The surface that this binder covers on its target, a bacterial MaoC family dehydratase, combines a largely hydrophobic patch of helices, the loops beside them and the edge of a strand. The starting design, a 64-residue minibinder, lays a helix across the patch and pairs a strand with that edge.

Target sequence: MTEPDTPLPTLTHTVRAAAMMPIADILRDPNPIHLDPAAVKAAGLGDRVINQGPANLAYVMNMLATAFPDHRLEQMESRFLANVRDGDTVEAGGMITAHEGDRITCDVWLNVADAGPAVKGRVTLVRR

Starting binder: MRLSPEERRDFLEAALRAARKNPDALQARRIAIAALNMRARGRSPSGDPGQSVTLTVDEEDERL

In silico complex, binder last:
Amino acid sequence: MTEPDTPLPTLTHTVRAAAMMPIADILRDPNPIHLDPAAVKAAGLGDRVINQGPANLAYVMNMLATAFPDHRLEQMESRFLANVRDGDTVEAGGMITAHEGDRITCDVWLNVADAGPAVKGRVTLVRR
Amino acid sequence: MRLSPEERRDFLEAALRAARKNPDALQARRIAIAALNMRARGRSPSGDPGQSVTLTVDEEDERL
């Protein structure tokens, strides 16, 4: 039995601008802040391209799939707190907060190394 | 602007077809699911700071 306040194994990823082009295709979203540093600077958002929100959520989903191979994600409530940029190293993690029969509830996060949280959320997982 | 159940399914199927061509198909699939949920709630897919989203994943999306 997994007790509340149990930390999950983390997953780390280094974000690369080159990976953002295929993601823009999947999303059908050509927003230049994901592709062009000059557009980022013109928008007052710094000088490095900004990772797509769905990709940031996907890092958390990858961590959950590794931590809970016999469950599926049922619901994820998330808040975006900061931008993730080209070159950032991110760490997806979580903590179990409840275990009720077939369902596990976790707090989850995506942290940017040397910068702080980019995503915080809560998930419900249900046994397959 | 909310999507009907049919529009949600059609978007997800199209995005998953595109994602299967991606070398990291599992990550591409997860990105598509997250994007669908953000679009269905009228949110920008950019994930701007201050934005919140709730993803709901049903049995058709079971491979997380």

Each step changes the binder and compares the result with the best design so far, the incumbent. Every structure, and every gain, loss or tie, is a computational estimate rather than a measurement.

The first step makes A28G and I33N, and the variant's predicted affinity stays about level with the starting design's, so the start remains the incumbent. Binder Ala28 only grazes target Ile26, and Gly28 holds no steady contact; neither does position 33, before or after. These helix positions seem to contribute little directly.

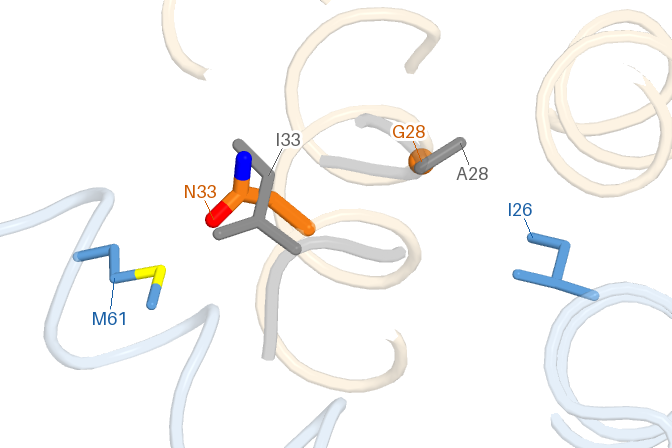
A28G and I33N with target Ile26 and Met61; in close-ups, old side chains are gray, new ones orange and target residues blue. Here and below, any dashes link polar atoms that lie close in one sampled model; the description keeps to bonds found in a majority of the models.

Next comes E59I, which on this prediction would leave binding much the same. Binder Glu59 rests against target Arg72, whereas isoleucine hardly reaches it, suggesting that this contact is dispensable here. The incumbent stays.

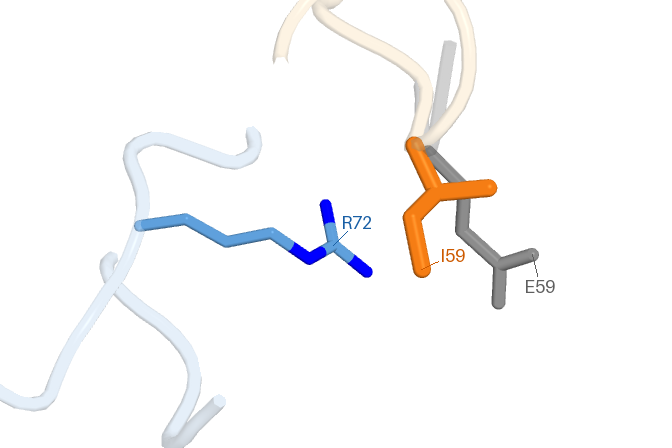
E59I beside target Arg72.

R63K against the incumbent is a computed tie, and the change is dropped. Neither arginine nor lysine at this position, in the binder's last helix, keeps in contact with the target.

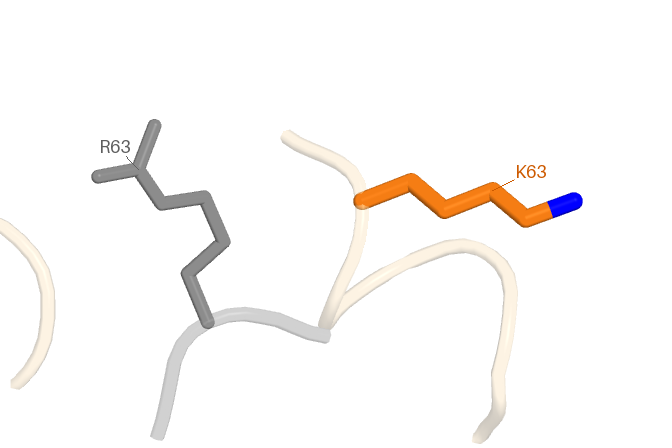
R63K, with the old binder laid onto the new pose and no target residue near enough to draw.

The Q51E change is predicted to be roughly neutral and is not kept. Binder position 51 stops packing against target Phe80 but retains its backbone hydrogen bond to it. Strand pairing uses main-chain atoms, which may explain the tolerance.

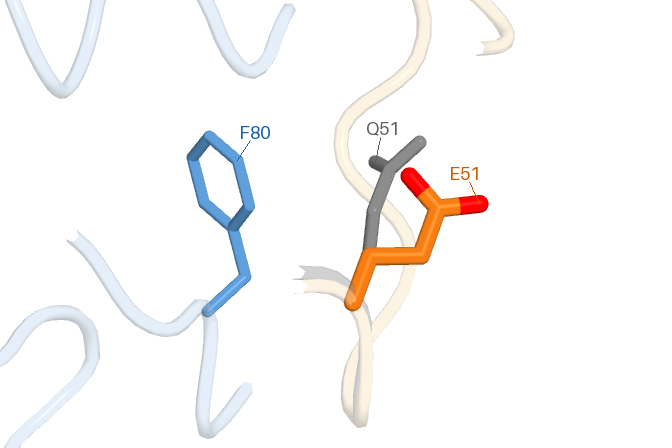
Q51E beside target Phe80.

With Q27R and Q51R, according to the prediction, the variant binds about as well as the incumbent, which stays. Binder Arg27, like the glutamine before it, only brushes the target around Tyr59 and Asn62, while binder Arg51 preserves the backbone bond to target Phe80.

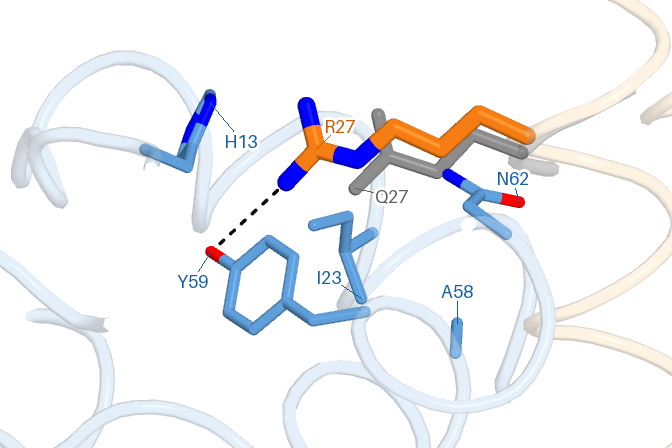
Q27R among target His13, Ile23, Ala58, Tyr59 and Asn62.

The next variant carries N22Y and L55V, and the computed verdict is strongly stabilizing for binding. Binder Asn22 only skims target Pro22 and Ile26; the tyrosine packs against both and against target Asp25, to which it also hydrogen-bonds. An aromatic ring with a hydroxyl suits such a mix of nonpolar and acidic neighbors. Binder Lys21 also gains a salt bridge to that aspartate. On the binder's strand, Val55 packs against target Met76, where leucine lay against target Leu57. The pair, whose effects this step cannot separate, enters the incumbent.

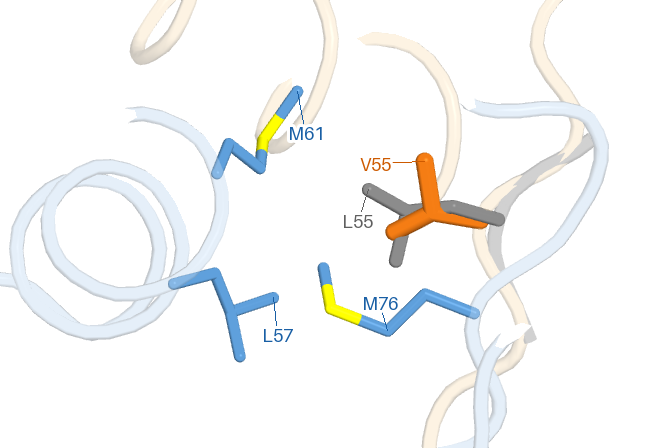
L55V with target Leu57, Met61 and Met76.

With D10E and Q27M, predicted affinity sinks below the incumbent's, and the pair is set aside. Binder position 10 has no steady contact either way. Binder Met27 trades a hydrogen bond to target Asn62 for packing against target Ala58 and Tyr59. Meanwhile binder Lys21 and Tyr22 lose their hold on target Asp25, a possible source of the decline.

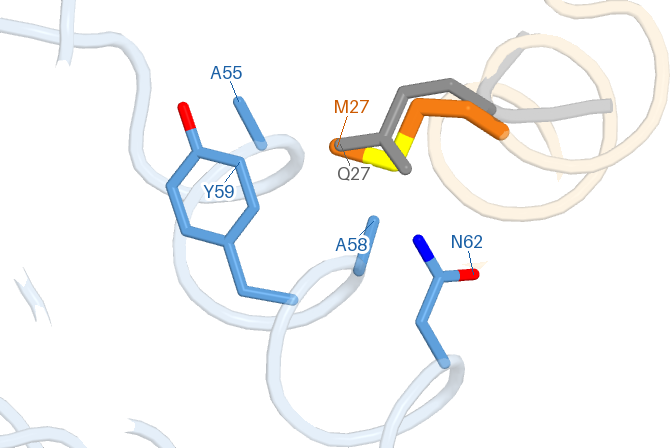
Q27M with target Ala55, Ala58, Tyr59 and Asn62.

D48Q and E59D together would, on this prediction, make binding weaker, so the incumbent stands. Binder position 48 remains marginal to the interface, and Asp59 gains a salt bridge to target Arg72. That gain may be outweighed by packing lost elsewhere: binder Tyr22 against target Asp25, and binder Ile31 against target Leu27.

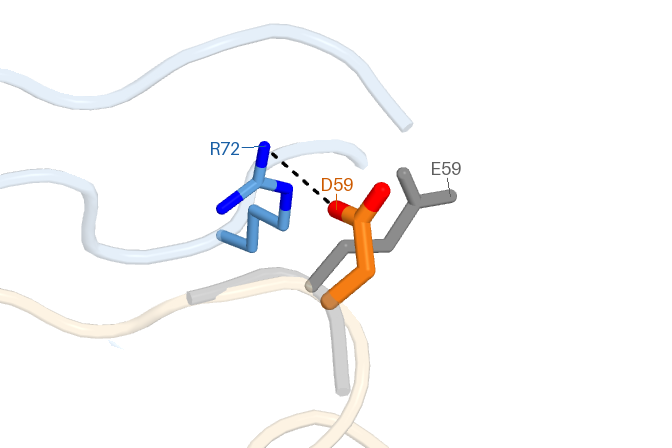
E59D beside target Arg72.

When Y22D meets the incumbent, the predicted advantage goes to the incumbent. Binder Asp22 keeps none of the tyrosine's contacts, and the neighboring Lys21 loses its salt bridge. Aspartate is probably too short to cover target Pro22 and Ile26, and its charge may repel target Asp25. This single change supports a role for the tyrosine itself.

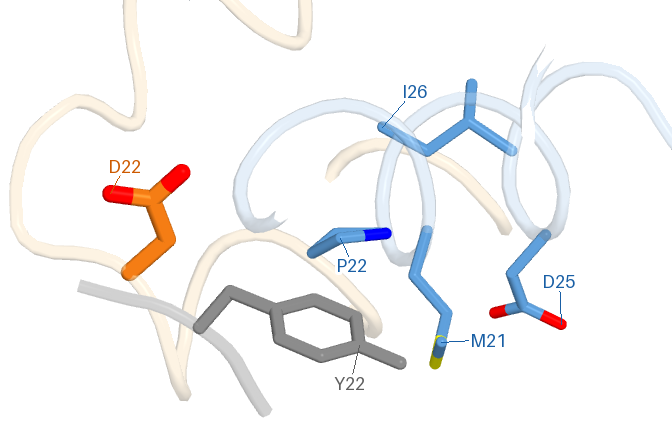
Y22D with target Met21, Pro22, Asp25 and Ile26.

The K21E change reduces modelled affinity and is discarded. Reversing the charge removes the salt bridge to target Asp25, and binder Tyr22 also lets go of that residue. An acidic side chain appears ill suited to this acidic spot.

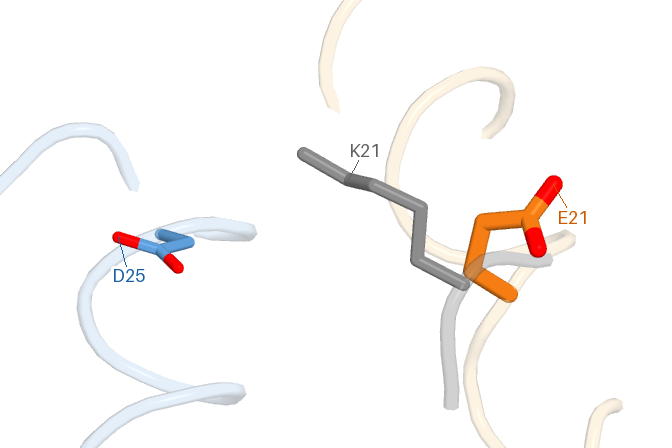
K21E beside target Asp25.

According to the prediction, the P49T variant binds far worse than the incumbent, so proline stays. Binder Pro49 nestles against target Leu81, Ala82 and Asn83; threonine packs against only the leucine, though it hydrogen-bonds to the asparagine. Proline's ring probably supplies both a snug fit and a stiff loop leading into the binder's strand.

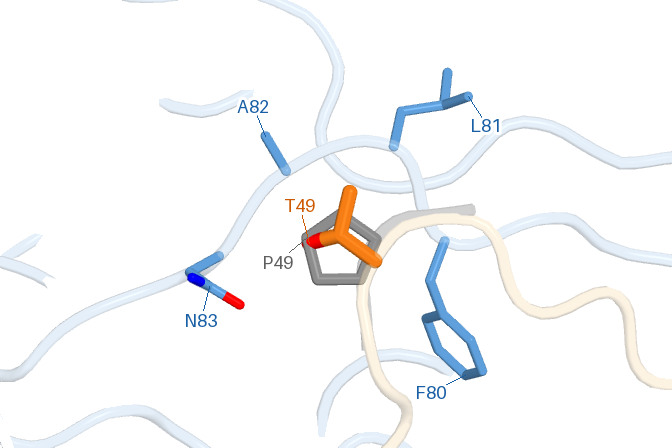
P49T with target Phe80, Leu81, Ala82 and Asn83.

For S46A, the computed verdict is destabilizing for binding, and the incumbent is unchanged. Alanine keeps serine's backbone hydrogen bond to target Gly53, so the local contacts do not explain the result. Farther away, binder Tyr22 again loses its contacts with target Asp25.

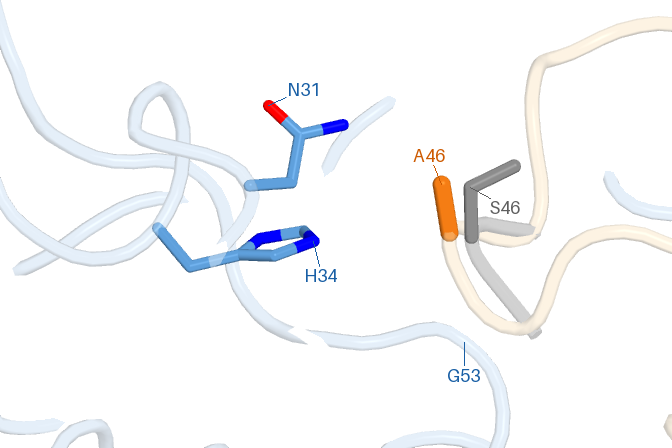
S46A with target Asn31, His34 and Gly53.

With Y22H and E59I, expected affinity falls far below the incumbent's, and neither is kept. Binder His22 packs against target Ile26 alone, and binder Lys21 loses its salt bridge to target Asp25. Position 59 only grazes target Arg72 either way. Since E59I was about neutral earlier, the smaller ring is the likelier cause, although that test used a different incumbent.

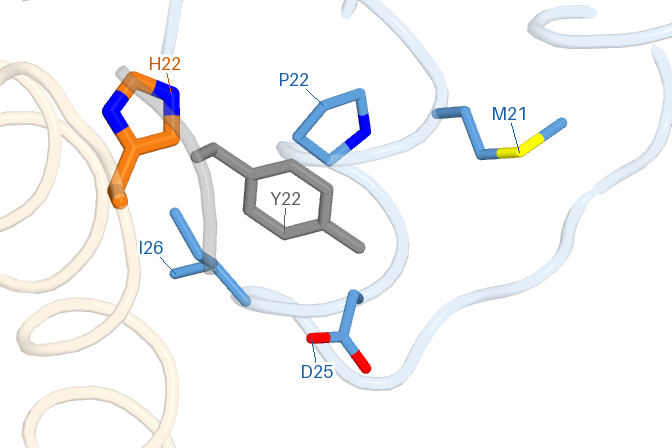
Y22H with target Met21, Pro22, Asp25 and Ile26.

The next step combines D24M, P45L and S46A, which on this prediction would make binding stronger; all three are carried forward. Binder Met24 reaches target Ile26, where aspartate had no steady contact. Binder Leu45 keeps proline's packing against target Pro54, adds target Leu27 and Asp29, and forms a backbone bond to target Gly53, as binder position 46 continues to do. Added hydrophobic coverage plausibly explains the gain. S46A was unfavorable alone, so it may simply be riding along.

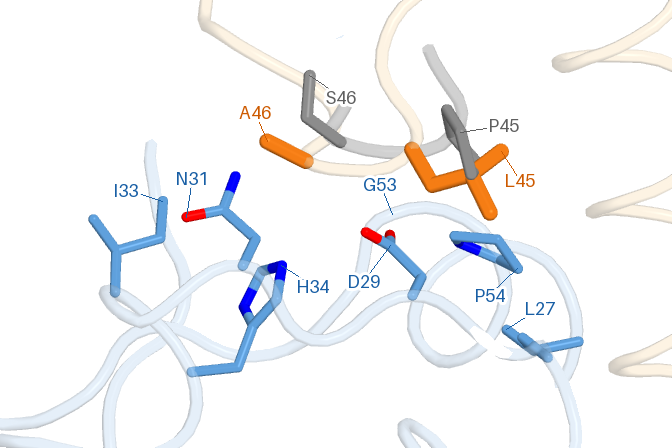
P45L and S46A with target Leu27, Asp29, His34, Gly53 and Pro54.

Setting F11Y and Q27M against the incumbent gives the predicted advantage to the variant, which takes its place. Binder position 11 only brushes target Leu27 with either ring. Binder Met27 packs against target Ala58, Tyr59 and Asn62, and binder Arg30 gains contact with that alanine. Q27M was earlier part of a losing pair, but now the glutamine has no hydrogen bond to give up, and the contacts with target Asp25 survive. Either the context or the different partner change could account for the reversal.

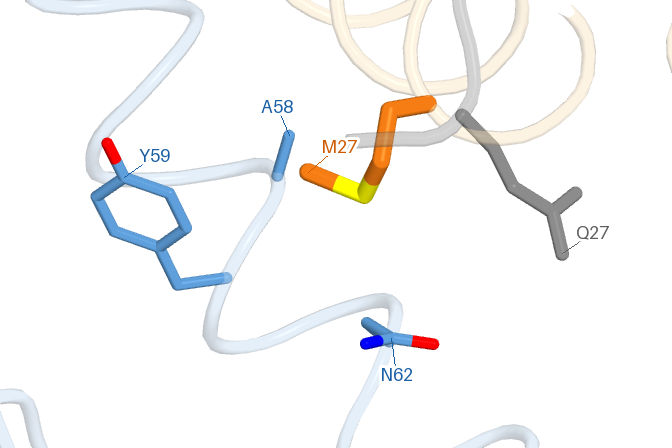
Q27M with target Ala58, Tyr59 and Asn62.

The R43L change enhances predicted affinity and joins the incumbent. Neither side chain in this binder loop holds a steady contact with the target, and a few contacts elsewhere disappear, including that of binder Met27 with target Asn62. The contacts leave this gain unexplained.

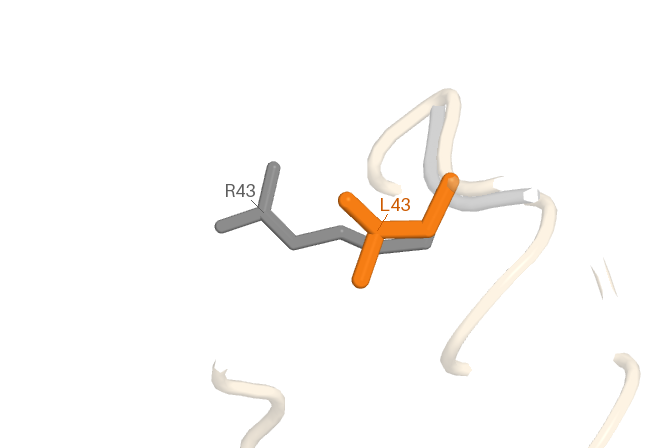
R43L, with no target residue near enough to draw.

With A15G and V55I, the prediction has the variant binding far worse than the incumbent, and it is rejected. Binder Gly15, like alanine, scarcely meets the target. Binder Ile55 keeps the contacts with target Met76 and adds packing against target Leu57 and Met61, so more contact need not mean a better design. Glycine may loosen the binder's first helix, or isoleucine may crowd the interface; the step cannot tell these apart.

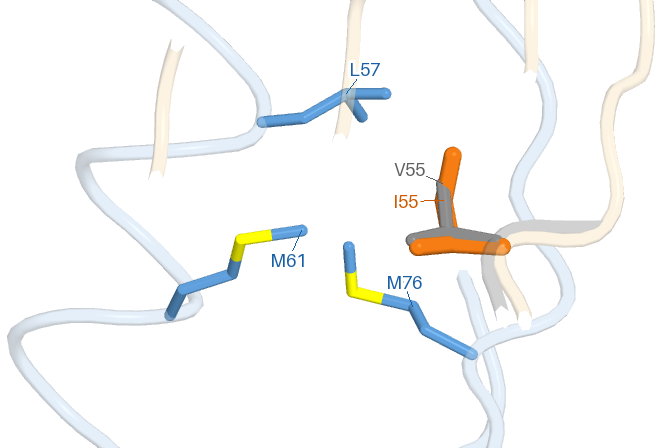
V55I with target Leu57, Met61 and Met76.

For R41A, Q51D and D61E together, the computed verdict is about neutral, and the incumbent stays. Binder positions 41 and 61 have no steady contact before or after, and Asp51 keeps the backbone bond to target Phe80. A salt bridge between binder Glu59 and target Arg72 disappears without evident net cost.

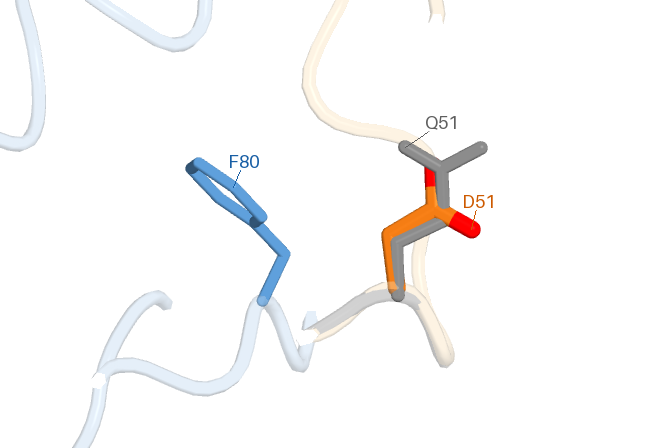
Q51D beside target Phe80.

The best design overall is thus the one produced by the R43L step. It carries F11Y, N22Y, D24M, Q27M, R43L, P45L, S46A and L55V, has a confidently modelled interface, and is predicted to bind far better than the start.

Final binder: MRLSPEERRDYLEAALRAARKYPMALMARRIAIAALNMRARGLSLAGDPGQSVTVTVDEEDERL

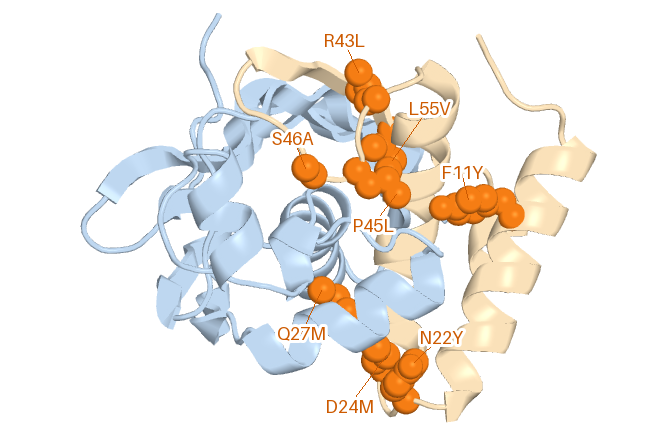
The whole final complex, with the target pale blue, the binder pale orange and side chains that differ from the start as orange spheres.

Against this target, the predictions favor a binder that covers the helix bearing target Pro22, Asp25 and Ile26. Binder Tyr22 supplies a large ring with a hydrogen-bonding tip, and Lys21 a positive charge; acidic residues at either position are disfavored. They also favor nonpolar coverage of the helical patch, where binder Ile31, Ala34, Ala35 and Met38 sit throughout, beside Arg30 and its hydrogen bond to target Asn62. Binder Met24, Met27 and Leu45 extend that coverage, though none is tested alone, and Leu43 is preferred to arginine for reasons unknown.

Along the target's strand edge, the favored designs keep binder Pro49 against target Leu81 to Asn83, followed by backbone pairing through binder Val57. Binder position 51 tolerates either charge, and position 55 is valine in the best designs. The predictions discourage threonine at binder position 49 and, less certainly because each came in a pair, histidine at 22, glycine at 15 and isoleucine at 55. Changes in the binder's last helix show no sign of a predicted benefit.